A tyrosine on one of the target's strands offered its backbone for hydrogen bonding, close to a helix studded with acidic side chains. The target was an electron transfer flavoprotein alpha/beta-subunit N-terminal domain-containing protein from Pseudomonadota, and the binder was a nanobody. All structures and binding effects described here were computed, and none was measured.

Target sequence: MKKQILVIAKCNKVEALRVGVGLTLLNDAVQIDVLGGIEDSPEIREQLEVVDFAEIPYALLDESASAYSRLAADVLRADVVYVI

Starting nanobody, numbered sequentially along the chain: QVQLQESGGGLVQPGGSLRLSCAASGFTISLYPMGWFRQAPGKEREFVAASSRNGRKTNYADSVKGRFTISTDNAKNTVYLQMNSLNSGDTAVYYCAAFRTNNVLGTDESEVLYWGQGTQVTVSS

Predicted complex (target, then binder):
């Protein structure tokens, strides 16, 4: 049975992206929600290239009401939630 | 401070071409999917084009497919819309947009994280 996994990237966004890739390789459905900004670094660029190649969905969530609504919907759909 | 500033709009004859530019500041466009919307007088803003952050996927509204091309220049932090074979139905204010998701199937304004200021395109004989 395929799990619906949410990875919330809060504190360590490079690691959150890496975890999302790893969970997708284990044949689970992954959504990555990134809280706050995403910095431009070589490590972030590298992980985003892998995420894009694997077609793993992600969303960049600011502190707006629509972003909070999106996050809540993603949590409700998930079987498992990781906060990294 | 995040800002998207469009330029290149103007008056053009039917059948003509224009290239719109959108310069980004305060963020790096290569980290975001980018796109264009337009709003004609008295109408709702509608999706025009989007490109994934790596450029591998593009999506176009049916009404512009084959005539418009979205592209990016990451070194200039700028996204473009090349508009060919323009007709009166293309008259609108064109808005640059940065999307919050990496899926360029987002034709809905709710997926837009940052909006540009808009540039007027007028097609008239």
């Amino acid at each position: 049975m395929k799990k619906q996994i949410l990875v919330i990237a809060k504190c360590n966004k490079v690691e959150a992206l890496r975890v999302g890739v790893g969970l997708t390789l284990l044949n689970d459905a992954v959504q990555i929600d990134v809280l706050g900004g995403i910095e431009d670094s070589p490590e972030i660029r590298e992980q985003l290239e892998v995420v894009d190649f694997a077609e793993i969905p992600y969303a960049l969530l600011d502190e707006s009401a629509s972003a909070y609504s999106r996050l809540a919907a993603d949590v409700l759909r998930a079987d498992v939630v990781y906060v990294i | 401070q995040v800002q998207l500033q469009e330029s290149g709009g103007g008056l053009v004859q039917p059948g003509g071409s224009l290239r719109l530019s959108c310069a980004a500041s305060g963020f790096t466009i290569s980290l975001y999917p980018m796109g264009w919307f337009r709003q004609a007088p008295g109408k709702e803003r509608e999706f025009v084009a989007a490109s994934s952050r790596n450029g591998r996927k593009t999506n176009y509204a049916d009404s512009v497919k084959g005539r418009f091309t979205i592209s990016t220049d990451n070194a200039k932090n700028t996204v473009y819309l090349q508009m060919n074979s323009l007709n009166s139905g293309d008259t609108a204010v064109y808005y640059c947009a940065a999307f919050r998701t990496n899926n360029v199937l987002g034709t809905d304004e709710s997926e837009v994280l940052y909006w540009g200021q808009g540039t007027q395109v007028t097609v008239s004989s």

The binder's CDR3 loop ran beside that tyrosine, target Tyr58, and on to Leu60. CDR2 faced the helix bearing target Leu48, Glu49 and Asp52, while CDR1 reached target Asp40. Each mutant was made from the baseline, the best design so far, and compared with it. Every swap refers to a binder residue.

## Mutant 1: Tyr32His + Leu113Asp

Binder Tyr32 in CDR1 rested against target Leu60, and binder Leu113 in CDR3 against target Asp62. With these swaps, the binder was predicted to bind less strongly. His32 kept the Leu60 contact, but Asp113 placed a negative charge near Asp62, and binder Arg100 loosened its hold on Leu60. Charge repulsion was a plausible cause, although the swaps were not separated here.

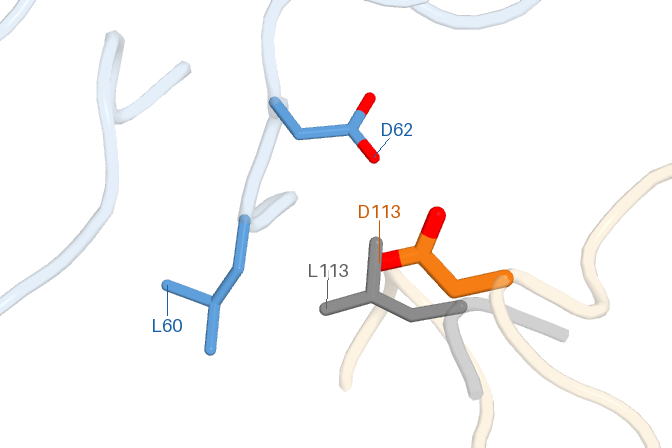
Leu113Asp near target Leu60 and Asp62, with the old side chain gray, the new one orange and target residues blue. The close-ups each come from a single predicted structure, whose polar contacts are dashed; some don't hold up in repeat predictions, and the text doesn't count them.

## Mutant 2: Asn102Met

Binder Asn102 in CDR3 hydrogen-bonded to the backbone of target Ile56 and Tyr58, lay against Pro57 and Tyr58, and paired its own backbone with that of Tyr58. The binder bearing methionine was expected to engage the target less tightly than the baseline. No reliable bound arrangement emerged. Methionine has no side-chain amide, so it probably could not satisfy the target's backbone groups.

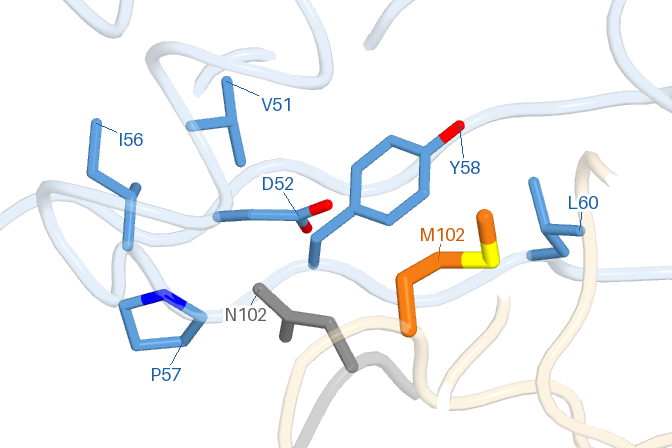
Asn102Met with target Ile56, Pro57 and Tyr58.

## Mutant 3: Tyr32His + Asn54Thr + Arg100Ile

Binder Tyr32 touched target Leu60, and binder Asn54 grazed target Asp52. Binder Arg100 leaned on Leu60, hydrogen-bonded to its backbone and formed a salt bridge with target Asp62. The predicted effect on affinity was detrimental. The complex could not be modelled convincingly. Losing the arginine's charge may have mattered, but no swap could be singled out.

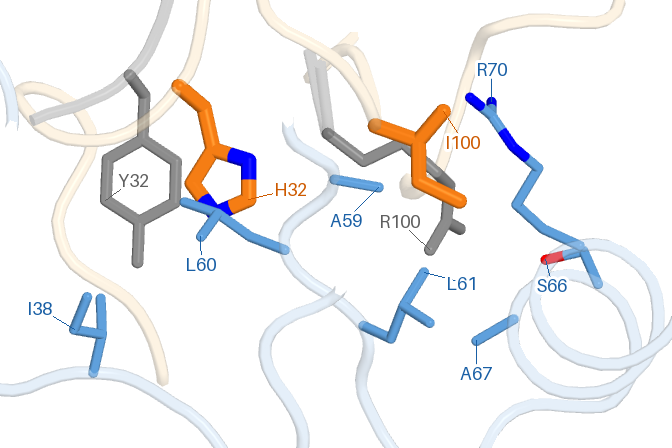
Arg100Ile and Tyr32His with target Leu60, Leu61 and Ser66.

## Mutant 4: Glu111Val

Binder Glu111 in CDR3 formed a salt bridge with target Arg70. With valine there, the binder was predicted to bind about as strongly, and the baseline stayed. Val111 made no lasting target contact. The bridge apparently added little, perhaps because water competes well for exposed charges.

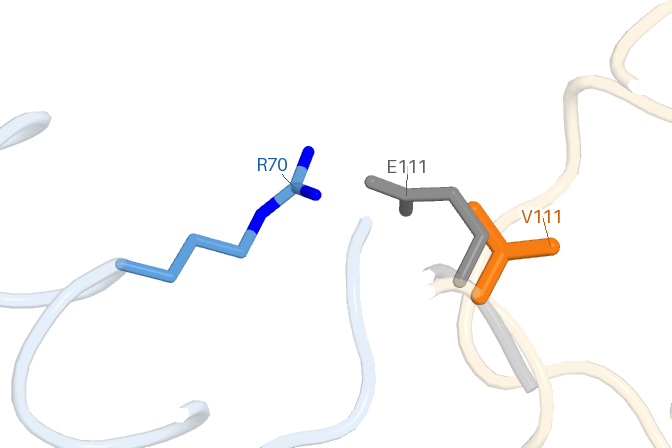
Glu111Val with target Arg70.

## Mutant 5: Leu31His + Tyr32Phe + Arg100Gln

Binder Leu31 lay against target Asp40, binder Tyr32 against target Leu60, and binder Arg100 spanned target Leu60 and Asp62. This mutant was expected to engage less tightly than the baseline. Its placement on the target was uncertain. Neutral glutamine cannot form a salt bridge, but the CDR1 swaps could also have contributed.

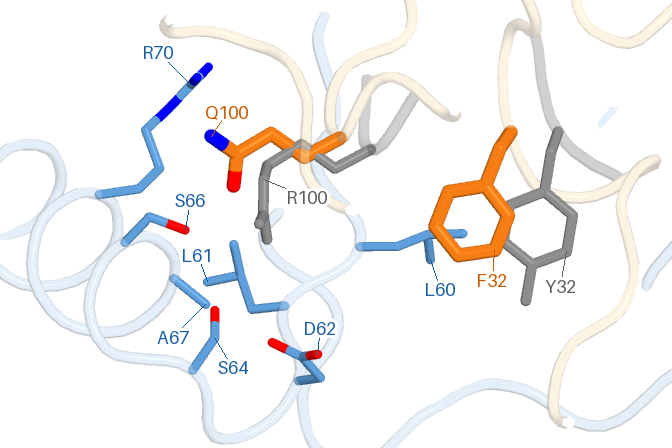
Arg100Gln and Tyr32Phe with target Leu60, Leu61 and Asp62.

## Mutant 6: Arg56Val + Leu113Gln

Binder Arg56 in CDR2 brushed target Phe53, and binder Leu113 rested on target Asp62. Little effect on affinity was expected, and neither swap was kept. Val56 had no persistent contact, while Gln113 stayed against Asp62 and hydrogen-bonded to the target's Leu60 backbone. Binder Arg100 traded a bond to that backbone and its Asp62 bridge for a bond to target Ser66. Gains and losses may have cancelled.

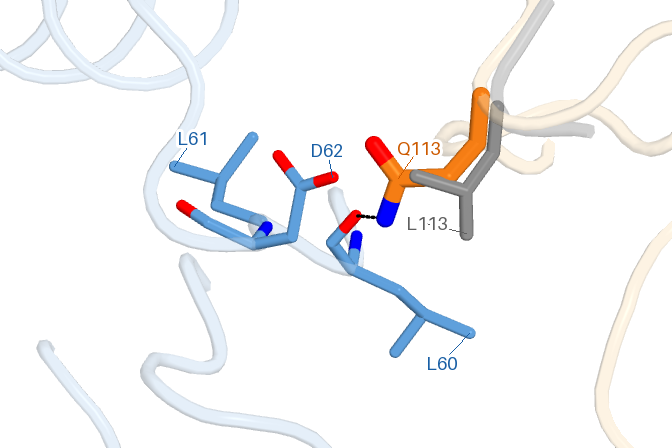
Leu113Gln with target Leu60, Leu61 and Asp62.

## Mutant 7: Tyr32Phe + Arg53Tyr + Lys57His

Binder Tyr32 touched target Leu60. In CDR2, Arg53 lay across target Leu48 and Asp52 and formed salt bridges with Glu49 and Asp52, while binder Lys57 paired with target Glu55. Edited this way, the binder was predicted to bind less strongly. No dependable complex was obtained. Stripping positive charge from a loop facing acidic residues may have hurt, though the swaps' shares were unknown.

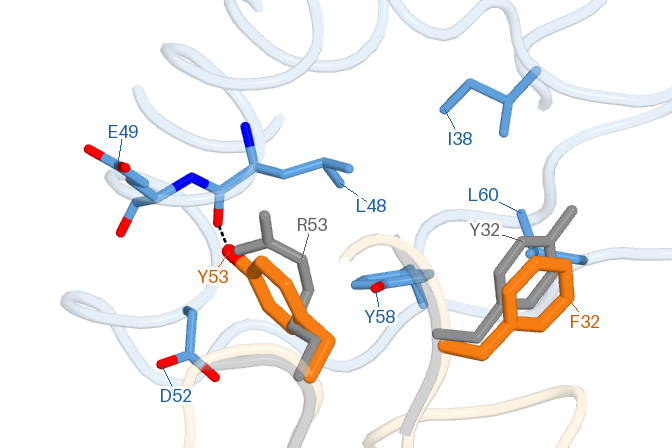
Arg53Tyr and Tyr32Phe with target Leu48, Glu49, Asp52 and Leu60.

## Mutant 8: Arg56His

Binder Arg56 made only glancing contact with target Phe53. The binder bearing histidine was expected to engage about as tightly as the baseline, which was retained. His56 found no stable partner. Like the valine earlier, it suggested that this position contributed little in the starting design.

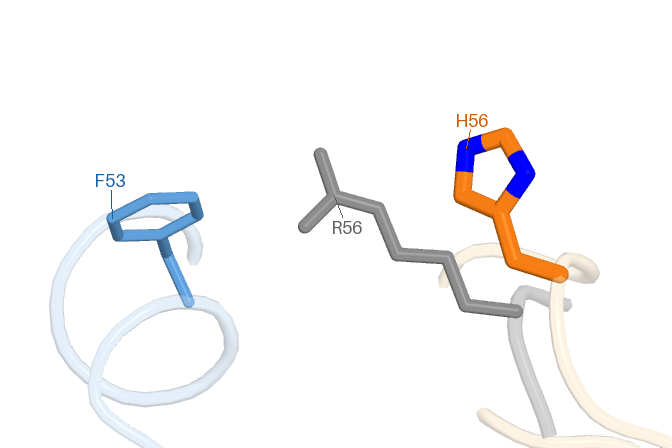
Arg56His with target Phe53.

## Mutant 9: Leu31Trp + Asn102Gln + Leu113Asn

Binder Leu31 and Leu113 touched target Asp40 and Asp62 respectively, and binder Asn102 bonded to the target backbone at Ile56 and Tyr58. The predicted effect on affinity was strongly detrimental. The binder could not be placed with any certainty. Glutamine's extra carbon may have put the amide out of register, or tryptophan may have crowded CDR1.

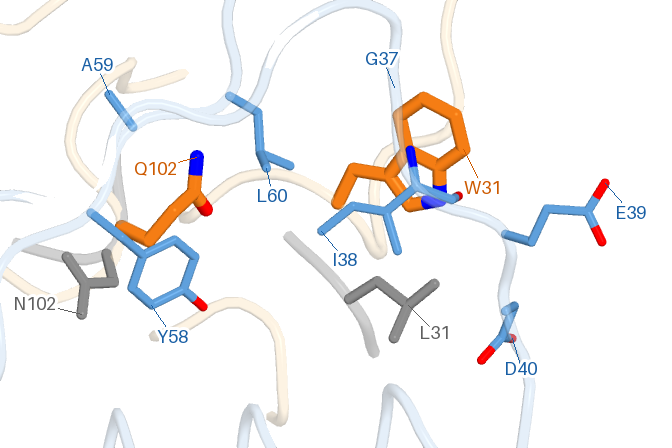
Leu31Trp and Asn102Gln with target Asp40, Tyr58 and Leu60.

## Mutant 10: Arg53Tyr + Leu113Ser

Binder Arg53 contacted target Leu48, Glu49 and Asp52, and binder Leu113 contacted target Asp62. With these swaps, the binder was predicted to bind about as strongly, so the baseline stood. Tyr53 lay against Asp52, Ser113 skimmed target Leu60, and binder Asn54 gained a hydrogen bond to Asp52. The salt bridges from position 53 thus seemed dispensable, despite the acidic surroundings.

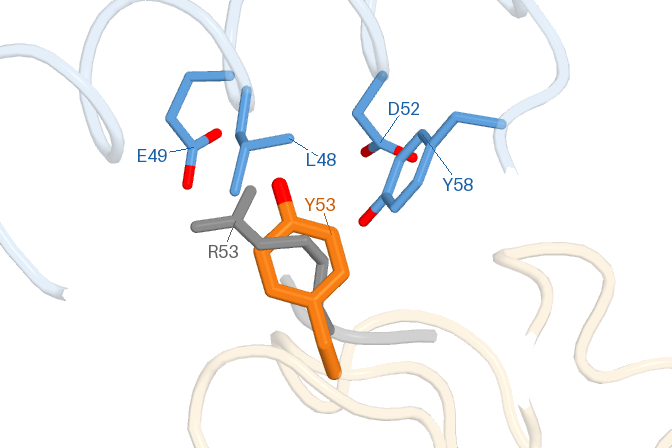
Arg53Tyr with target Leu48, Glu49 and Asp52.

## Mutant 11: Asn102Leu

Binder Asn102 held the backbone of target Ile56 and Tyr58 through hydrogen bonds. The binder bearing leucine was expected to engage far less tightly than the baseline. It had no well-defined bound position. Leucine is close to asparagine in size and shape but nonpolar, which pointed to the amide's hydrogen bonds. Together with the methionine and glutamine mutants, this suggested a need for both polarity and short reach.

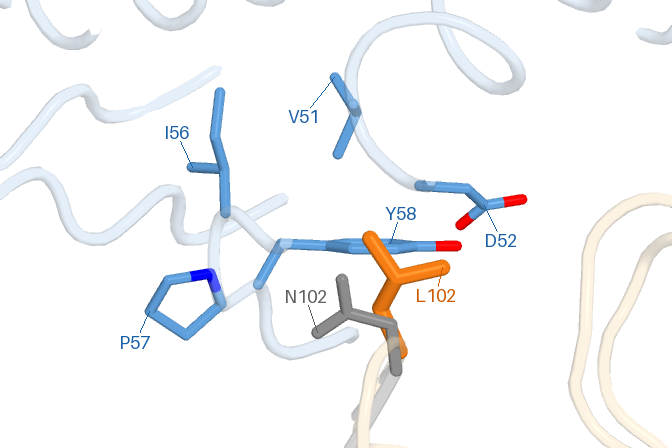
Asn102Leu with target Ile56, Pro57 and Tyr58.

## Mutant 12: Tyr32His

Binder Tyr32 set its ring against target Leu60. The predicted effect of this swap on affinity was beneficial, and the mutant became the baseline. The smaller His32 only grazed Leu60, while binder Arg53 lost its bridge to target Glu49 and binder Asn102 its contact with target Pro57. These contacts did not explain the gain. The result did shift suspicion in mutant 1 onto Asp113, and in mutant 3 onto Thr54 or Ile100.

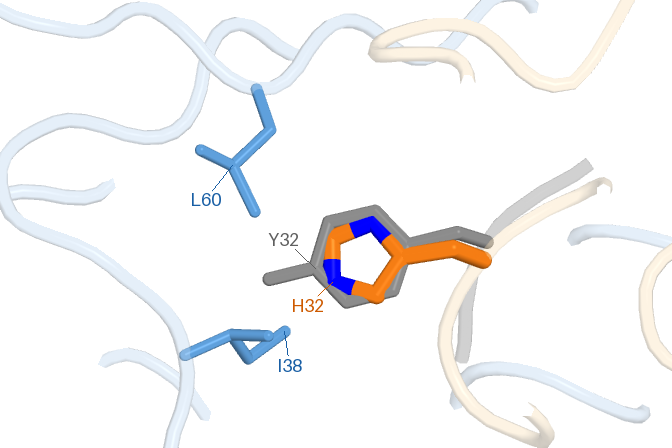
Tyr32His with target Ile38 and Leu60.

## Mutant 13: Ser30Ala + Arg100Ile

Binder Ser30 in CDR1 now lightly touched target Arg45, and binder Arg100 still gripped target Leu60 and Asp62. Given these swaps, the binder was predicted to bind far less strongly. Ala30 kept the faint Arg45 contact. Ile100 preserved the backbone pairing with Leu60 and touched target Leu61, but lost the arginine's side-chain hydrogen bonding and salt bridge. That made position 100 the likelier cause, though it was not tested alone.

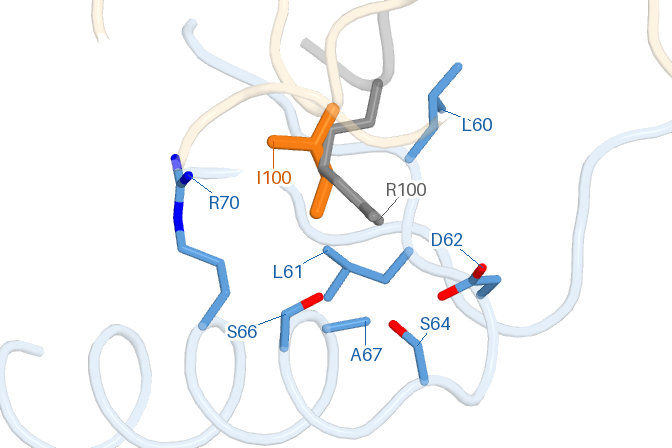
Arg100Ile with target Leu60, Leu61 and Asp62.

## Mutant 14: Thr28Ser + Arg53Leu + Val104Pro

Binder Thr28 in CDR1 touched and hydrogen-bonded to target Asp40. Binder Arg53 lay on target Leu48 and bridged to Asp52, while binder Val104 in CDR3 had no regular contact. This mutant was expected to engage more tightly than the baseline, and replaced it.

Ser28 kept the Asp40 bond, Leu53 settled against Leu48 and Asp52, and Pro104 stayed clear of the target. Binder Leu31, His32 and Pro33 gained contacts with target Leu48, Leu60 and Tyr58 respectively. A nonpolar side chain may have suited Leu48, and proline may have stiffened CDR3, but the credit could not be divided.

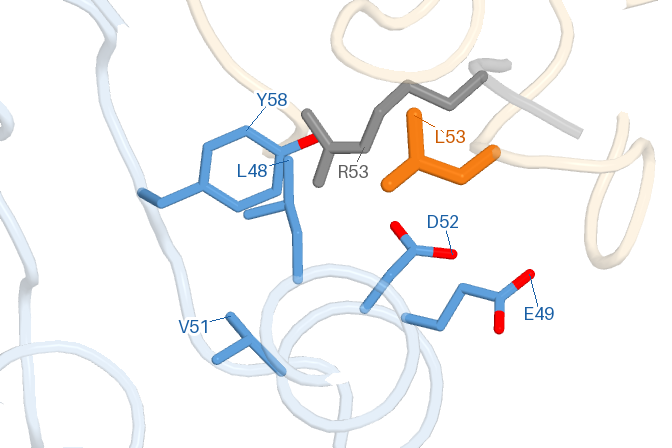
Arg53Leu with target Leu48, Glu49 and Asp52.

## Mutant 15: Ser30Ala + Leu53Ile

Binder Ser30 brushed target Asp40 and Arg45, and binder Leu53 covered target Leu48 and Asp52. The computed effect on affinity was beneficial, and both swaps were carried forward. Ala30 sat against Arg45, and Ile53 added target Glu49 to its contacts. Both may have fitted the nonpolar parts of the helix's side chains more closely, although neither swap was isolated.

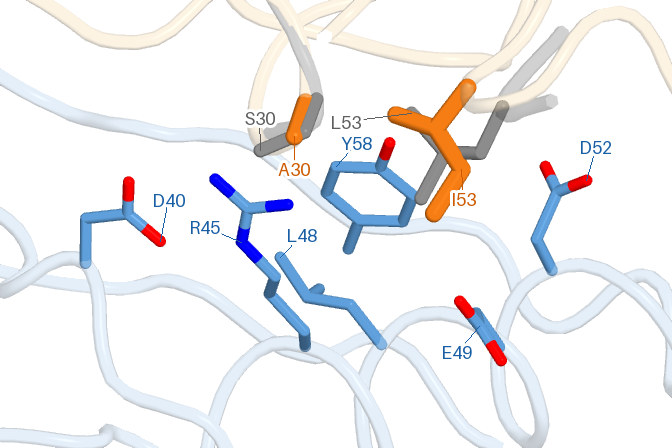
Leu53Ile and Ser30Ala with target Arg45, Leu48, Glu49 and Asp52.

## Mutant 16: Ser28Phe

Binder Ser28 touched target Asp40 and hydrogen-bonded to it. With phenylalanine there, the binder was predicted to bind less strongly. Phe28 remained against Asp40, but the bond was gone. The carboxylate probably preferred a hydroxyl, which both threonine and serine had supplied.

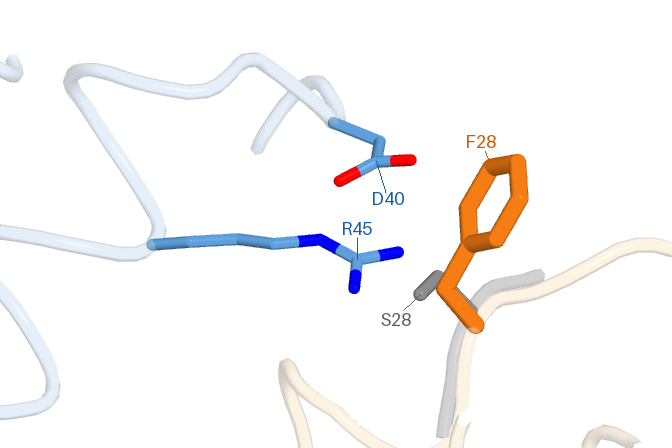
Ser28Phe with target Asp40 and Arg45.

## Mutant 17: Thr101Val

Binder Thr101 in CDR3 rested on target Ala59 and, in this baseline, hydrogen-bonded to the target's Tyr58 backbone. The binder bearing valine was expected to engage about as tightly, and threonine was kept. Val101 preserved the Ala59 contact without the bond, and binder Asn103 lost touch with target Pro57. The shared branched shape seemed to matter more than the hydroxyl.

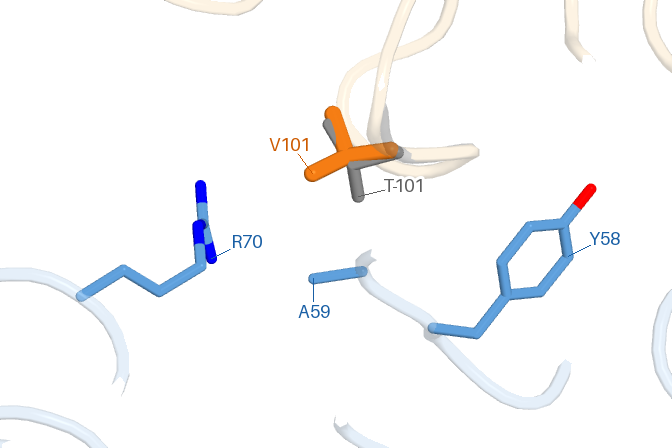
Thr101Val with target Tyr58 and Ala59.

## Mutant 18: Leu31Ala + Ile53His + Glu111Leu

Binder Leu31 touched target Asp40 and Leu48, binder Ile53 covered target Leu48, Glu49 and Asp52, and binder Glu111 paired with target Arg70. The predicted effect on affinity was strongly detrimental. No credible complex formed in the model. Since valine had been tolerated at 111, losing nonpolar cover around Leu48 was the likelier explanation.

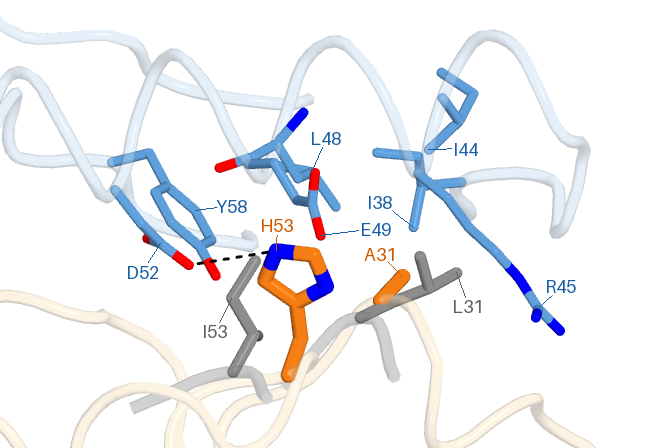
Ile53His and Leu31Ala with target Ile44, Leu48, Glu49 and Asp52.

## What the predictions favored

The best design was mutant 15, carrying Thr28Ser + Ser30Ala + Tyr32His + Arg53Ile + Val104Pro. It was predicted to bind far better than the starting nanobody, with moderate confidence in the modelled interface.

Final sequence: QVQLQESGGGLVQPGGSLRLSCAASGFSIALHPMGWFRQAPGKEREFVAASSINGRKTNYADSVKGRFTISTDNAKNTVYLQMNSLNSGDTAVYYCAAFRTNNPLGTDESEVLYWGQGTQVTVSS

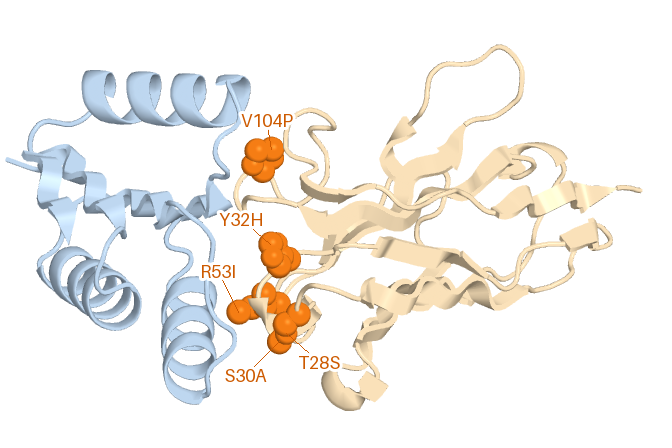
The whole final complex, with the target pale blue, the binder pale orange and side chains that differ from the start as orange spheres.

Along the target's strand, the predictions favored polar anchors from CDR3. The clearest was binder Asn102, whose short amide met the backbone of target Ile56 and Tyr58. Binder Arg100 beside target Leu60 and Asp62 also seemed important, though it was only changed alongside other residues.

At the helix, they favored aliphatic side chains despite the nearby charges: binder Leu31 and Ile53 around target Leu48, and Ala30 against target Arg45, all on evidence from combined swaps. Binder Ser52, Asn54 and Arg56 supplied polar partners for target Glu49 and Asp52 in the final model. In CDR1, the predictions also favored a small hydroxyl at 28 for target Asp40, and histidine over tyrosine at 32.

Binder positions 56, 101, 111 and 113 tolerated some change when tested. The choices to avoid, as modelled, were a nonpolar or longer side chain at 102, an aromatic ring at 28, and probably an uncharged residue at 100 or an acid at 113 beside target Asp62.